# Reading an interface one swap at a time: a minibinder for a DUF86 protein

The starting design is a minibinder of 64 residues that lays its first two helices against a mostly helical face of a DUF86 domain-containing protein from the Patescibacteria group. All structures and binding effects described here are computed, and none is measured.

Target sequence: MTAAKYTLATHLNHLRQFTKKQKEYQKKVSQKTFLTDEMAQDALLKSLERVLESVITISNMIIAEEDFKKPETKQNAFEILASEKVITKILSKKLEGVAGFRNILIHDYIDLNLKLAYRNAVKSMPVFDEFSKQIARHIKKS

Starting binder sequence: SEEESMSELDREMREVLRNAAKLAKKIGPKKAKEYLKFVGMMLGATDEQIEEALAELERLIAQQ

Predicted starting complex, target first:
């Protein structure tokens, strides 16, 4: 294996660990508890931020390593990966907006609707699992 | 039922739209649209529903 593939595999393992941790928090923390317990809010949202950051980081690593072109403002990282057949177009569409959501978690989560954030965290876990699977296939092929 | 599911999604998308409009003032319209797309998609909104919500967000931003 090349050093680049080893590094990418390490980041994929971290994404899987972060997603697992987030799912564990979701089992322990009900929506009611999340809405009223600041410590639970911080833990669950920080864990989600790590998942989102890993997805973005992995995508950018592949683009850089494969020397894929980055169209200026027409294509985000997930659109580039889909056009290069690293991920499906369906998955790319579901990931659209991940960077914006991550940005809110870092800088402005006070203004975030917490009920919507909790539901989004729950509903998005299968999407990140599918991303992990498709990235694993990419590593194996390349 | 299908009618109850569609009504609940409409209510949720109005909440997402309202939240996105508030966020646009702080993080700008581009990132607010990204938020709306991602959250709407995860709630099960169709492409048409997301496009309609984005158009309404644009209108709300322009009224400021």
């Amino acid at each position: 294996m090349t050093a680049a593939k080893y590094t990418l595999a390490t980041h994929l393992n971290h994404l899987r660990q972060f997603t697992k941790k987030q799912k564990e928090y979701q089992k322990k923390v009900s929506q009611k508890t999340f809405l009223t317990d600041e410590m639970a809010q911080d833990a669950l949202l920080k864990s989600l931020e790590r998942v989102l950051e890993s997805v973005i980081t992995i995508s950018n690593m592949i683009i850089a390593e494969e020397d894929f072109k980055k169209p200026e403002t027409k294509q985000n990282a997930f659109e580039i990966l889909a056009s290069e057949k690293v991920i499906t177009k369906i998955l790319s569409k579901k990931l659209e907006g991940v960077a914006g959501f991550r940005n809110i978690l870092i800088h402005d989560y006070i203004d975030l609707n917490l009920k919507l954030a909790y539901r989004n965290a729950v509903k998005s876990m299968p999407v990140f699992d599918e991303f992990s699977k498709q990235i694993a296939r990419h590593i194996k092929k390349s | 039922s299908e009618e109850e599911s569609m009504s609940e999604l409409d209510r949720e998308m109005r909440e997402v739209l309202r939240n996105a409009a508030k966020l646009a003032k702080k993080i700008g319209p581009k990132k607010a649209k990204e938020y709306l797309k991602f959250v709407g998609m995860m709630l099960g909104a169709t492409d048409e529903q997301i496009e309609e919500a984005l158009a309404e967000l644009e209108r709300l931003i322009a009224q400021q």

Binder helix 1 runs past target R119, L116, N113, D111 and D108. On helix 2, binder Y35 and F38 rest on target F101 and its neighbors, while M41 and M42 reach toward target K93, K94 and V127. Binder K37 and D47 form salt bridges with target E96 and K93, respectively.

Each round tests a swap on the working design, meaning the best design so far, and is judged against it.

## Round 1: N19E

Binder N19, on helix 1, rests against target N113. Replacing it with glutamate is predicted to improve binding, and N19E enters the working design.

E19 hydrogen-bonds to target N113 and also touches target L116. The likely advantage is reach, since a longer side chain can bring its carboxylate to a hydrogen-bond donor while its stem lies along the surface.

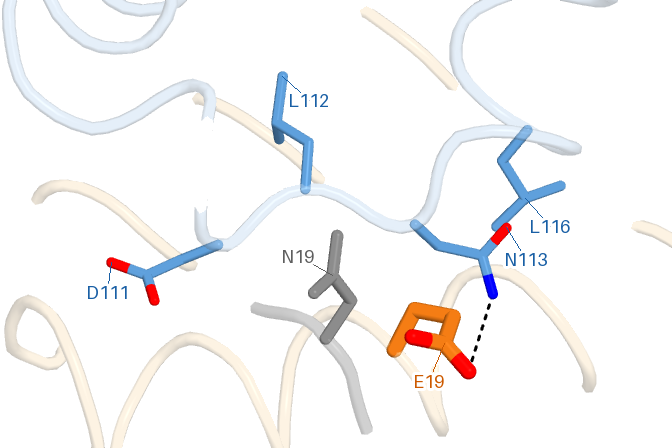
N19E beside target D111, L112, N113 and L116, with the old side chain gray, the new one orange and target residues blue. Throughout, dashed lines are the polar contacts of just the one model drawn; a bond that most other predictions lack is treated as absent in the text.

## Round 2: I27V

Binder I27, also on helix 1, touches target I104 and D108. Shortening it to valine leaves predicted binding about the same, so isoleucine stays.

V27 keeps the contact with target D108 but loses I104, which binder Y35 now touches. The two changes may offset each other.

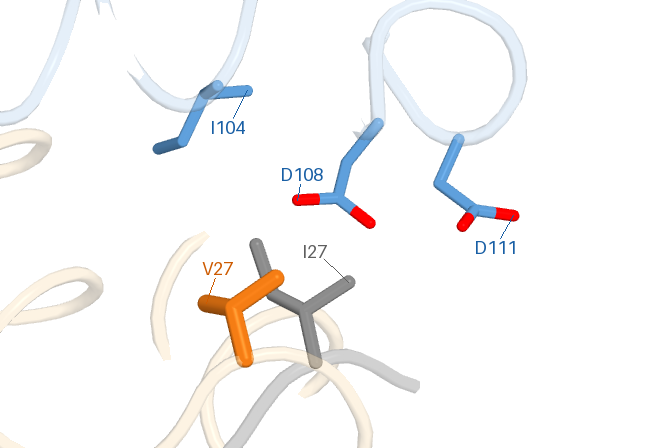
I27V near target I104, D108 and D111.

## Round 3: E12K

Binder E12 lies against target R119 and forms a salt bridge with it. Lysine here is predicted to impair binding severely and is rejected.

K12 puts a positive charge close to the arginine, and binder E19 loses its hydrogen bond to target N113. Turning an attraction into a repulsion is the probable cause.

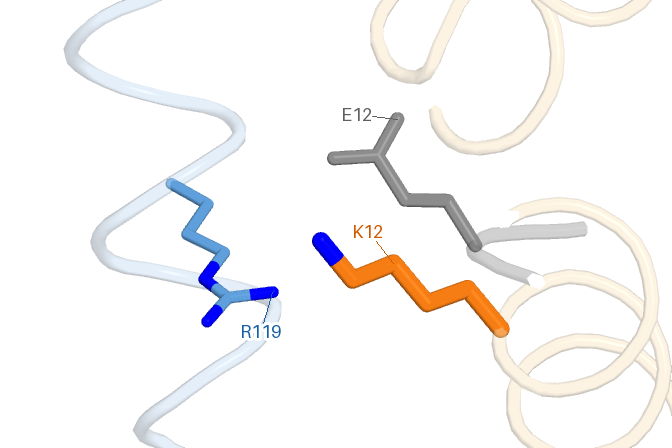
E12K next to target R119.

## Round 4: E34Y

On helix 2, binder E34 sits over target G100. Tyrosine makes no appreciable difference to predicted binding, and the working design keeps E34.

Y34 rests on the same glycine. The ring finds no additional partner, so its bulk appears to buy nothing.

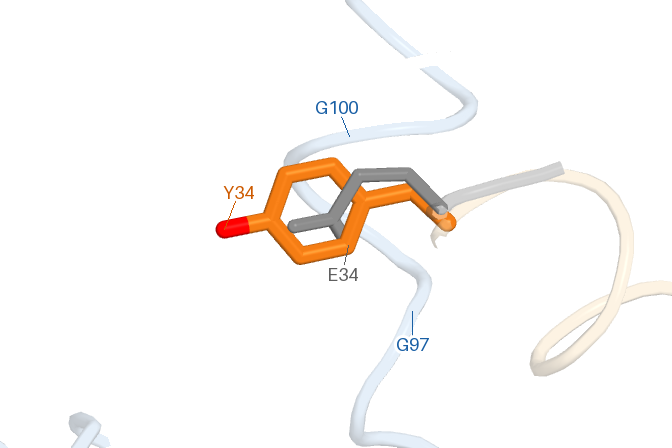
E34Y over target G97 and G100.

## Round 5: K31E

Binder K31, on helix 2, touches target I104 and makes a salt bridge with target D108. The swap to glutamate reverses its charge. Binding is predicted to improve, and K31E is carried forward.

E31 still touches target I104, but the salt bridge is gone. Helix 1 also adjusts: binder L23 trades target D111 for I104, I27 reaches target H107, and E19 bonds to the backbone of target N113. This new seating may outweigh the lost ion pair, although the contacts do not show why it arises.

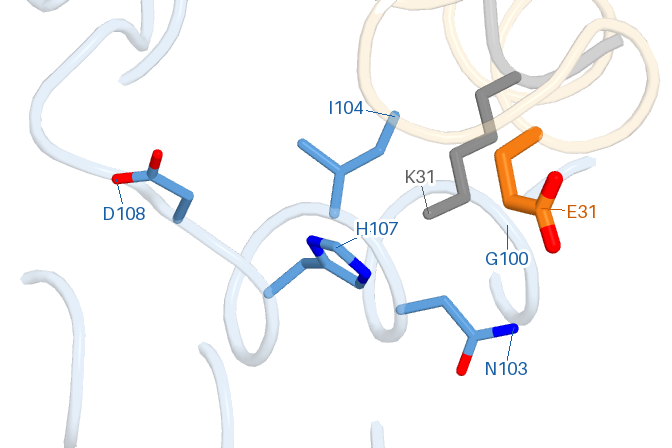
K31E among target G100, N103, I104, H107 and D108.

## Round 6: T46S

Binder T46 lies in a loop and has no lasting contact with the target. With serine, predicted binding is essentially unchanged, and the swap is set aside.

S46 is just as detached, so the missing methyl group probably has no interface role.

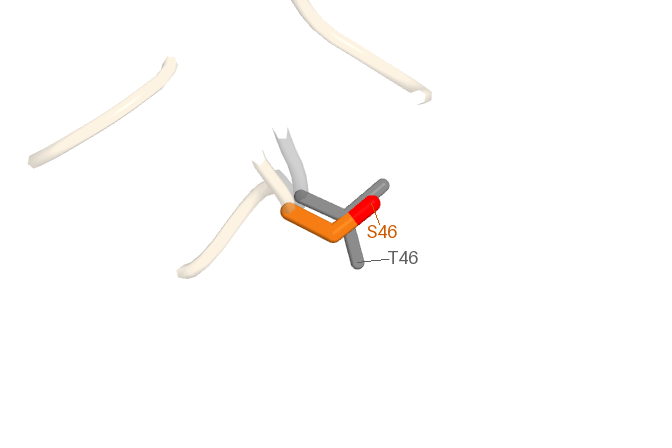
T46S, with no target residue near enough to be drawn.

## Round 7: M42S

Binder M42, on helix 2, spreads across target K94, N120, K123, S124 and V127. Cutting it back to serine has little effect on predicted binding. Methionine remains.

S42 touches only target N120, to which it hydrogen-bonds. Meanwhile binder F38 gains target L52 and F128, and M41 picks up target V127. The neighbors seem to compensate, so a residue with many contacts can still be replaceable.

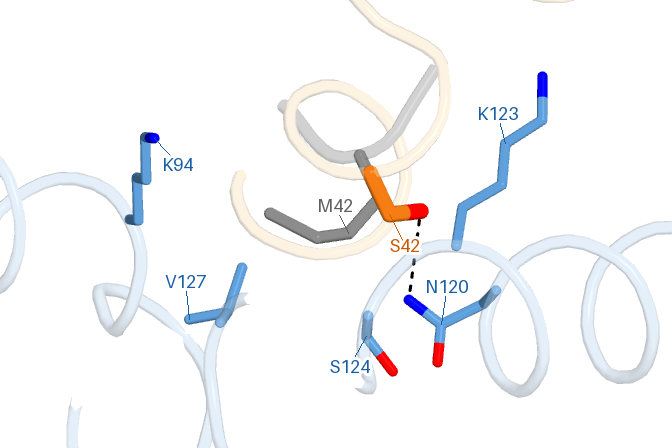
M42S facing target K94, N120, K123, S124 and V127.

## Round 8: E15D

Binder E15, on helix 1, hydrogen-bonds to target N113 and leans on target L116. Predicted binding holds roughly steady with aspartate, and E15 is retained.

The shorter D15 only grazes those residues, while binder K22 gains a hydrogen bond to the backbone of target D111. Either that bond compensates or the E15 contacts contribute little.

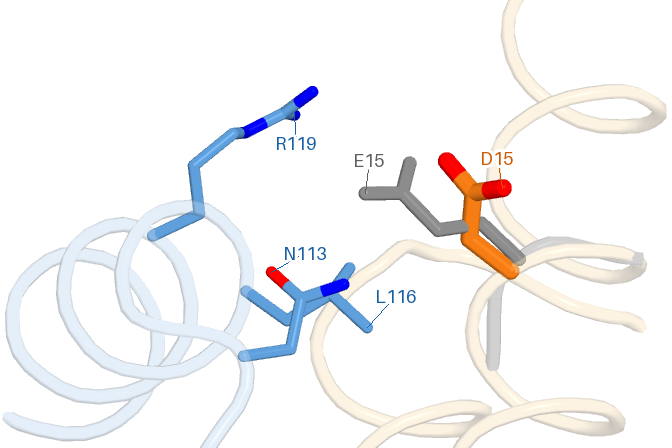
E15D near target N113, L116 and R119.

## Round 9: Y35F

Binder Y35 rests on target F101 and I104. Phenylalanine removes only its hydroxyl group. This is predicted to impair binding, so tyrosine stays.

F35 keeps both contacts and adds target L112, but binder E19 loses its bond to the backbone of target N113. The hydroxyl has no evident hydrogen-bond partner on the target, so any benefit may be indirect, perhaps in how the helices sit.

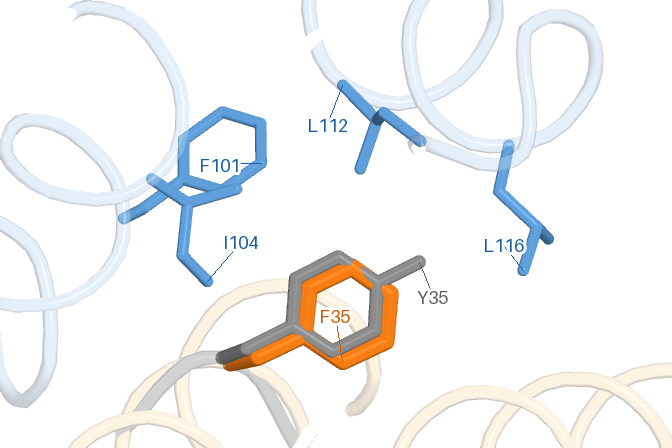
Y35F against target F101, I104, L112 and L116.

## Round 10: E19A

Binder E19 touches target N113 and hydrogen-bonds to its backbone. Trimming it to alanine is predicted to impair binding, and the swap is dropped.

A19 hardly reaches target N113, and binder E31 comes away from target I104. A methyl group cannot hydrogen-bond, which plausibly accounts for the loss.

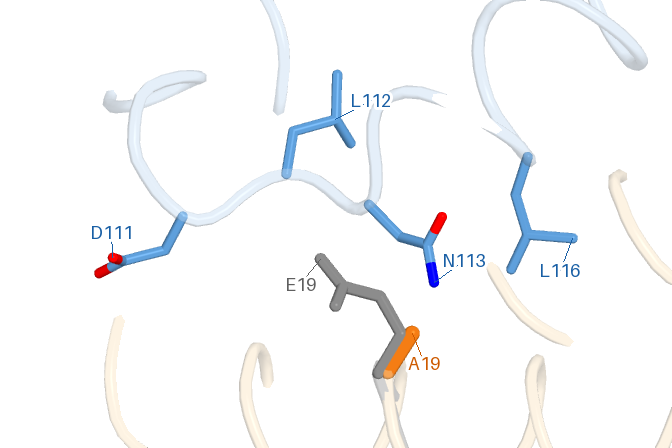
E19A beside target D111, L112, N113 and L116.

## Round 11: E19D

The same binder E19, bonded to the backbone of target N113, now becomes aspartate, which has the same charge and one less methylene. The prediction is impaired binding, and glutamate keeps its place.

D19 does hydrogen-bond to target N113, but the backbone bond is lost, as is the contact between binder E31 and target I104. Asparagine, alanine and aspartate are all shorter than glutamate and all fare worse, suggesting that charge needs the right reach to help here.

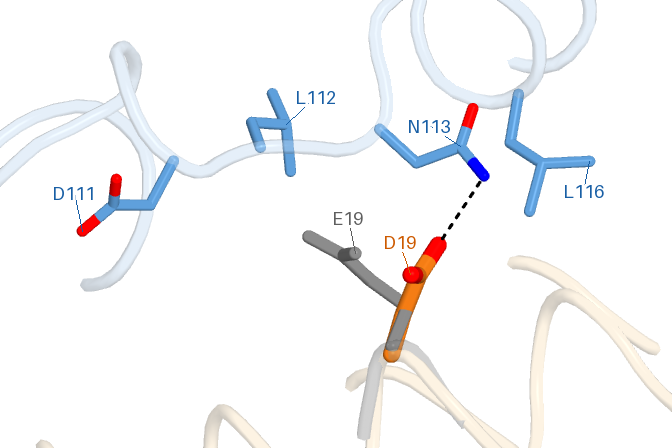
E19D with target D111, L112, N113 and L116.

## Round 12: I27V

In the current working design, binder I27 touches target I104 and H107. Valine, tried again in this setting, is predicted to improve binding, and I27V is adopted.

V27 holds both contacts, whereas in round 2 it lost target I104. The smaller side chain may fit the reseated helix more comfortably. Only K31E separates the two backgrounds, so the value of one swap can depend on another.

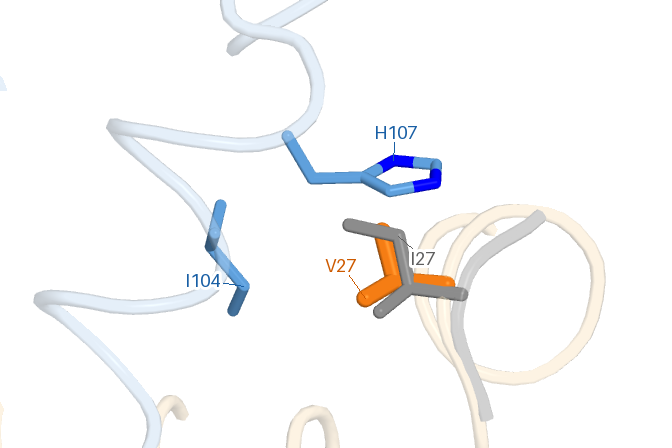
I27V against target I104 and H107.

## Round 13: E34I

Binder E34 now covers target G97 and G100 and hydrogen-bonds to the G100 backbone. Putting isoleucine here is predicted to impair binding. The working design is unchanged.

I34 touches both glycines without the hydrogen bond. Binder V27 also loses target I104 and H107, and E31 loses target I104. Because tyrosine was tolerated earlier, the carboxylate is unlikely to be the whole explanation. Isoleucine branches close to the backbone and may sit awkwardly on this flat patch.

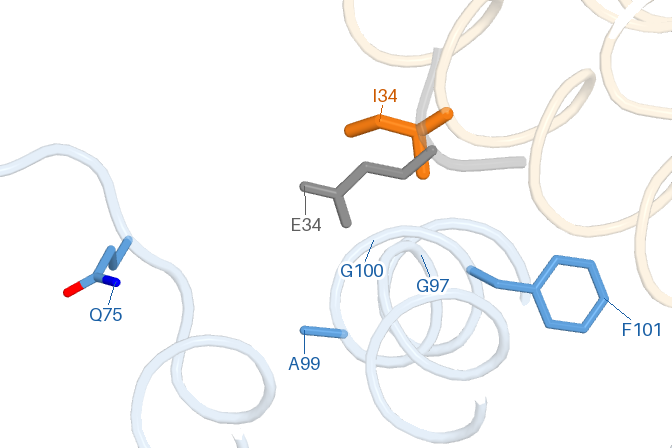
E34I near target Q75, G97, A99, G100 and F101.

## Round 14: V27T

Binder V27 lies against target I104 and H107. Threonine has nearly the same shape, with a hydroxyl in place of one methyl. Binding is predicted to be impaired, so valine stays.

T27 makes no persistent target contact, and binder E31 again leaves target I104. The site appears to want a nonpolar surface, since a hydroxyl gives up water at a cost unless it finds a new partner.

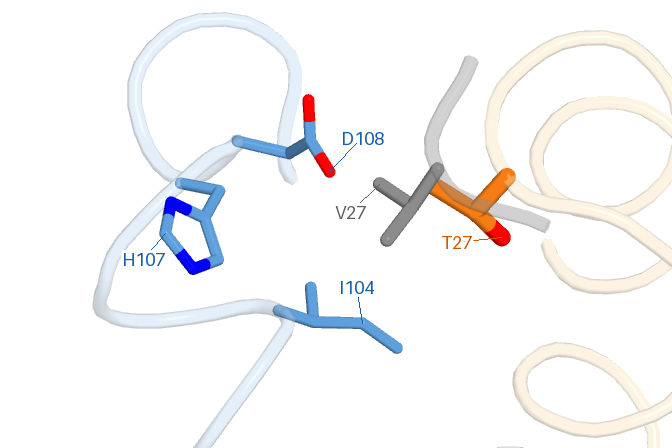
V27T near target I104, H107 and D108.

## Round 15: L43R

Binder L43, on helix 2, rests on target R119. Arginine is predicted to impair binding by a large margin and is discarded.

R43 brings its positive charge close to that of target R119. As with E12K, repulsion is the likely reason, this time from the other helix.

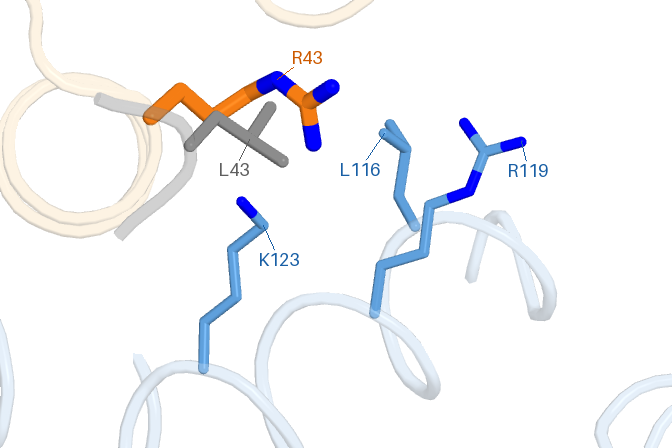
L43R facing target L116, R119 and K123.

## Round 16: E12Q

Binder E12 forms its salt bridge with target R119, and glutamine offers a similar shape without the charge. Predicted binding barely moves, and E12 is kept.

Q12 only brushes the arginine. The salt bridge therefore seems dispensable, which suggests that the penalty for E12K comes mainly from adding a positive charge.

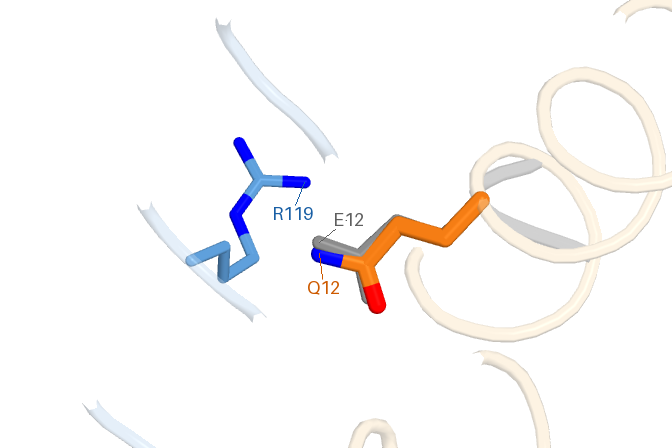
E12Q next to target R119.

## Round 17: L23Q

Binder L23, on helix 1, touches target I104. A change to the polar glutamine is predicted to improve binding, and L23Q joins the working design.

Q23 keeps that contact, while binder K26 gains target H107 and E31 gains target G100. No hydrogen bond from Q23 to the target appears, so the contacts explain the gain only partly. Its amide may suit a partly exposed spot and let the neighbors settle closer.

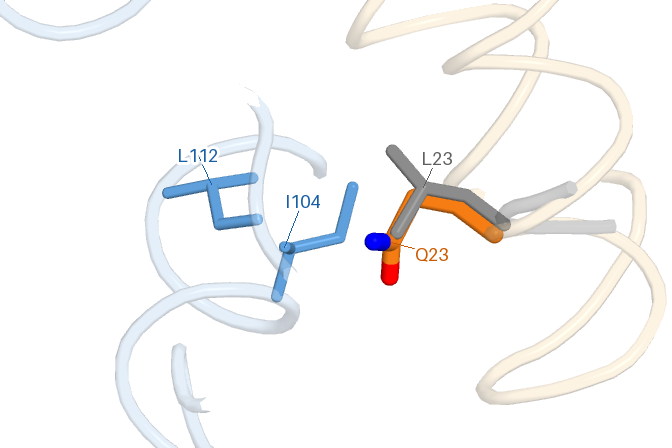
L23Q beside target I104 and L112.

## Round 18: Q23M

Binder Q23, resting on target I104, is exchanged for methionine, which is similar in length but nonpolar. This swap is predicted to impair binding greatly, and glutamine stays.

M23 still touches target I104, but along helix 1, binder E19 loses target L112, K22 loses its backbone bond to target D111, and K26 loses target H107. Both leucine and methionine trail glutamine, so its polar tip probably helps to position this stretch.

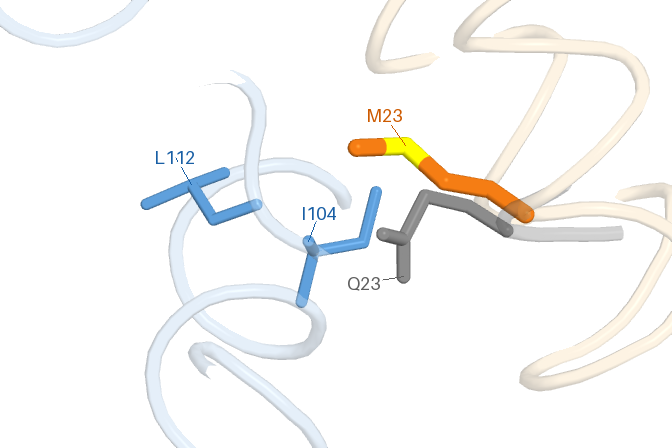
Q23M beside target I104 and L112.

## Round 19: E12D

Binder E12, paired with target R119, is shortened to aspartate. No meaningful change in binding is predicted, so glutamate remains.

D12 preserves the salt bridge. Unlike position 19, this site appears indifferent to length, perhaps because the flexible arginine can meet either carboxylate.

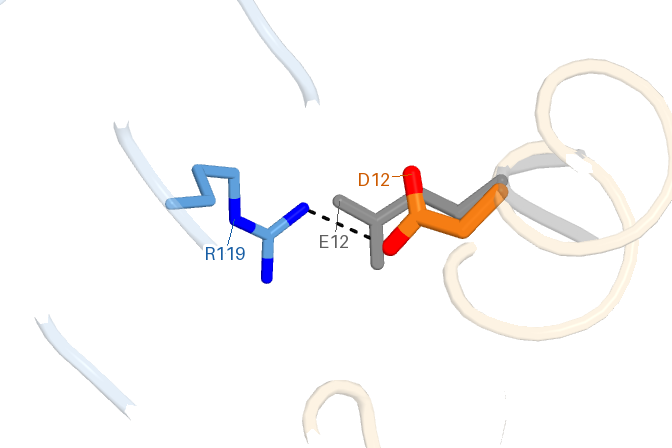
E12D next to target R119.

## The resulting design

The best design overall is N19E+L23Q+I27V+K31E. It is predicted to bind far better than the starting design, and its interface is modelled with confidence.

Final binder sequence: SEEESMSELDREMREVLREAAKQAKKVGPKEAKEYLKFVGMMLGATDEQIEEALAELERLIAQQ

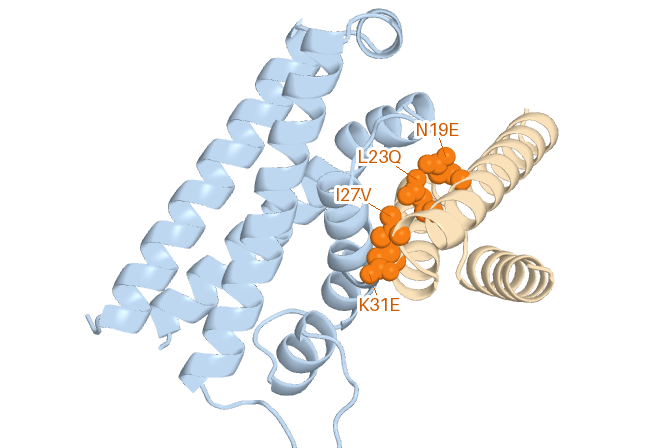
The whole final complex, with the target pale blue, the binder pale orange and the side chains of N19E+L23Q+I27V+K31E as orange spheres.

## What this target wants from a binder

The predictions favor close packing around target F101 and I104. Binder position 35 does better with tyrosine than phenylalanine, and position 27 prefers small, nonpolar valine once glutamate occupies 31. Position 23 favors glutamine over leucine or methionine, even though it touches a hydrophobic residue. Binder F38 and M41, and the salt bridges from K26, K37 and D47, also support the modelled interface, but were not varied.

At the target loop containing N113, the predictions favor glutamate at binder position 19, long enough to reach the backbone. Binder positions 15, 42 and 46 tolerate the smaller side chains tried, and position 34 accepts glutamate or tyrosine.

The strongest predicted warnings are against methionine at 23 and positive charge near target R119, whether from binder position 12 or 43. Position 12 can otherwise be acidic or neutral. Threonine at 27, isoleucine at 34 and shorter side chains at 19 are also disfavored.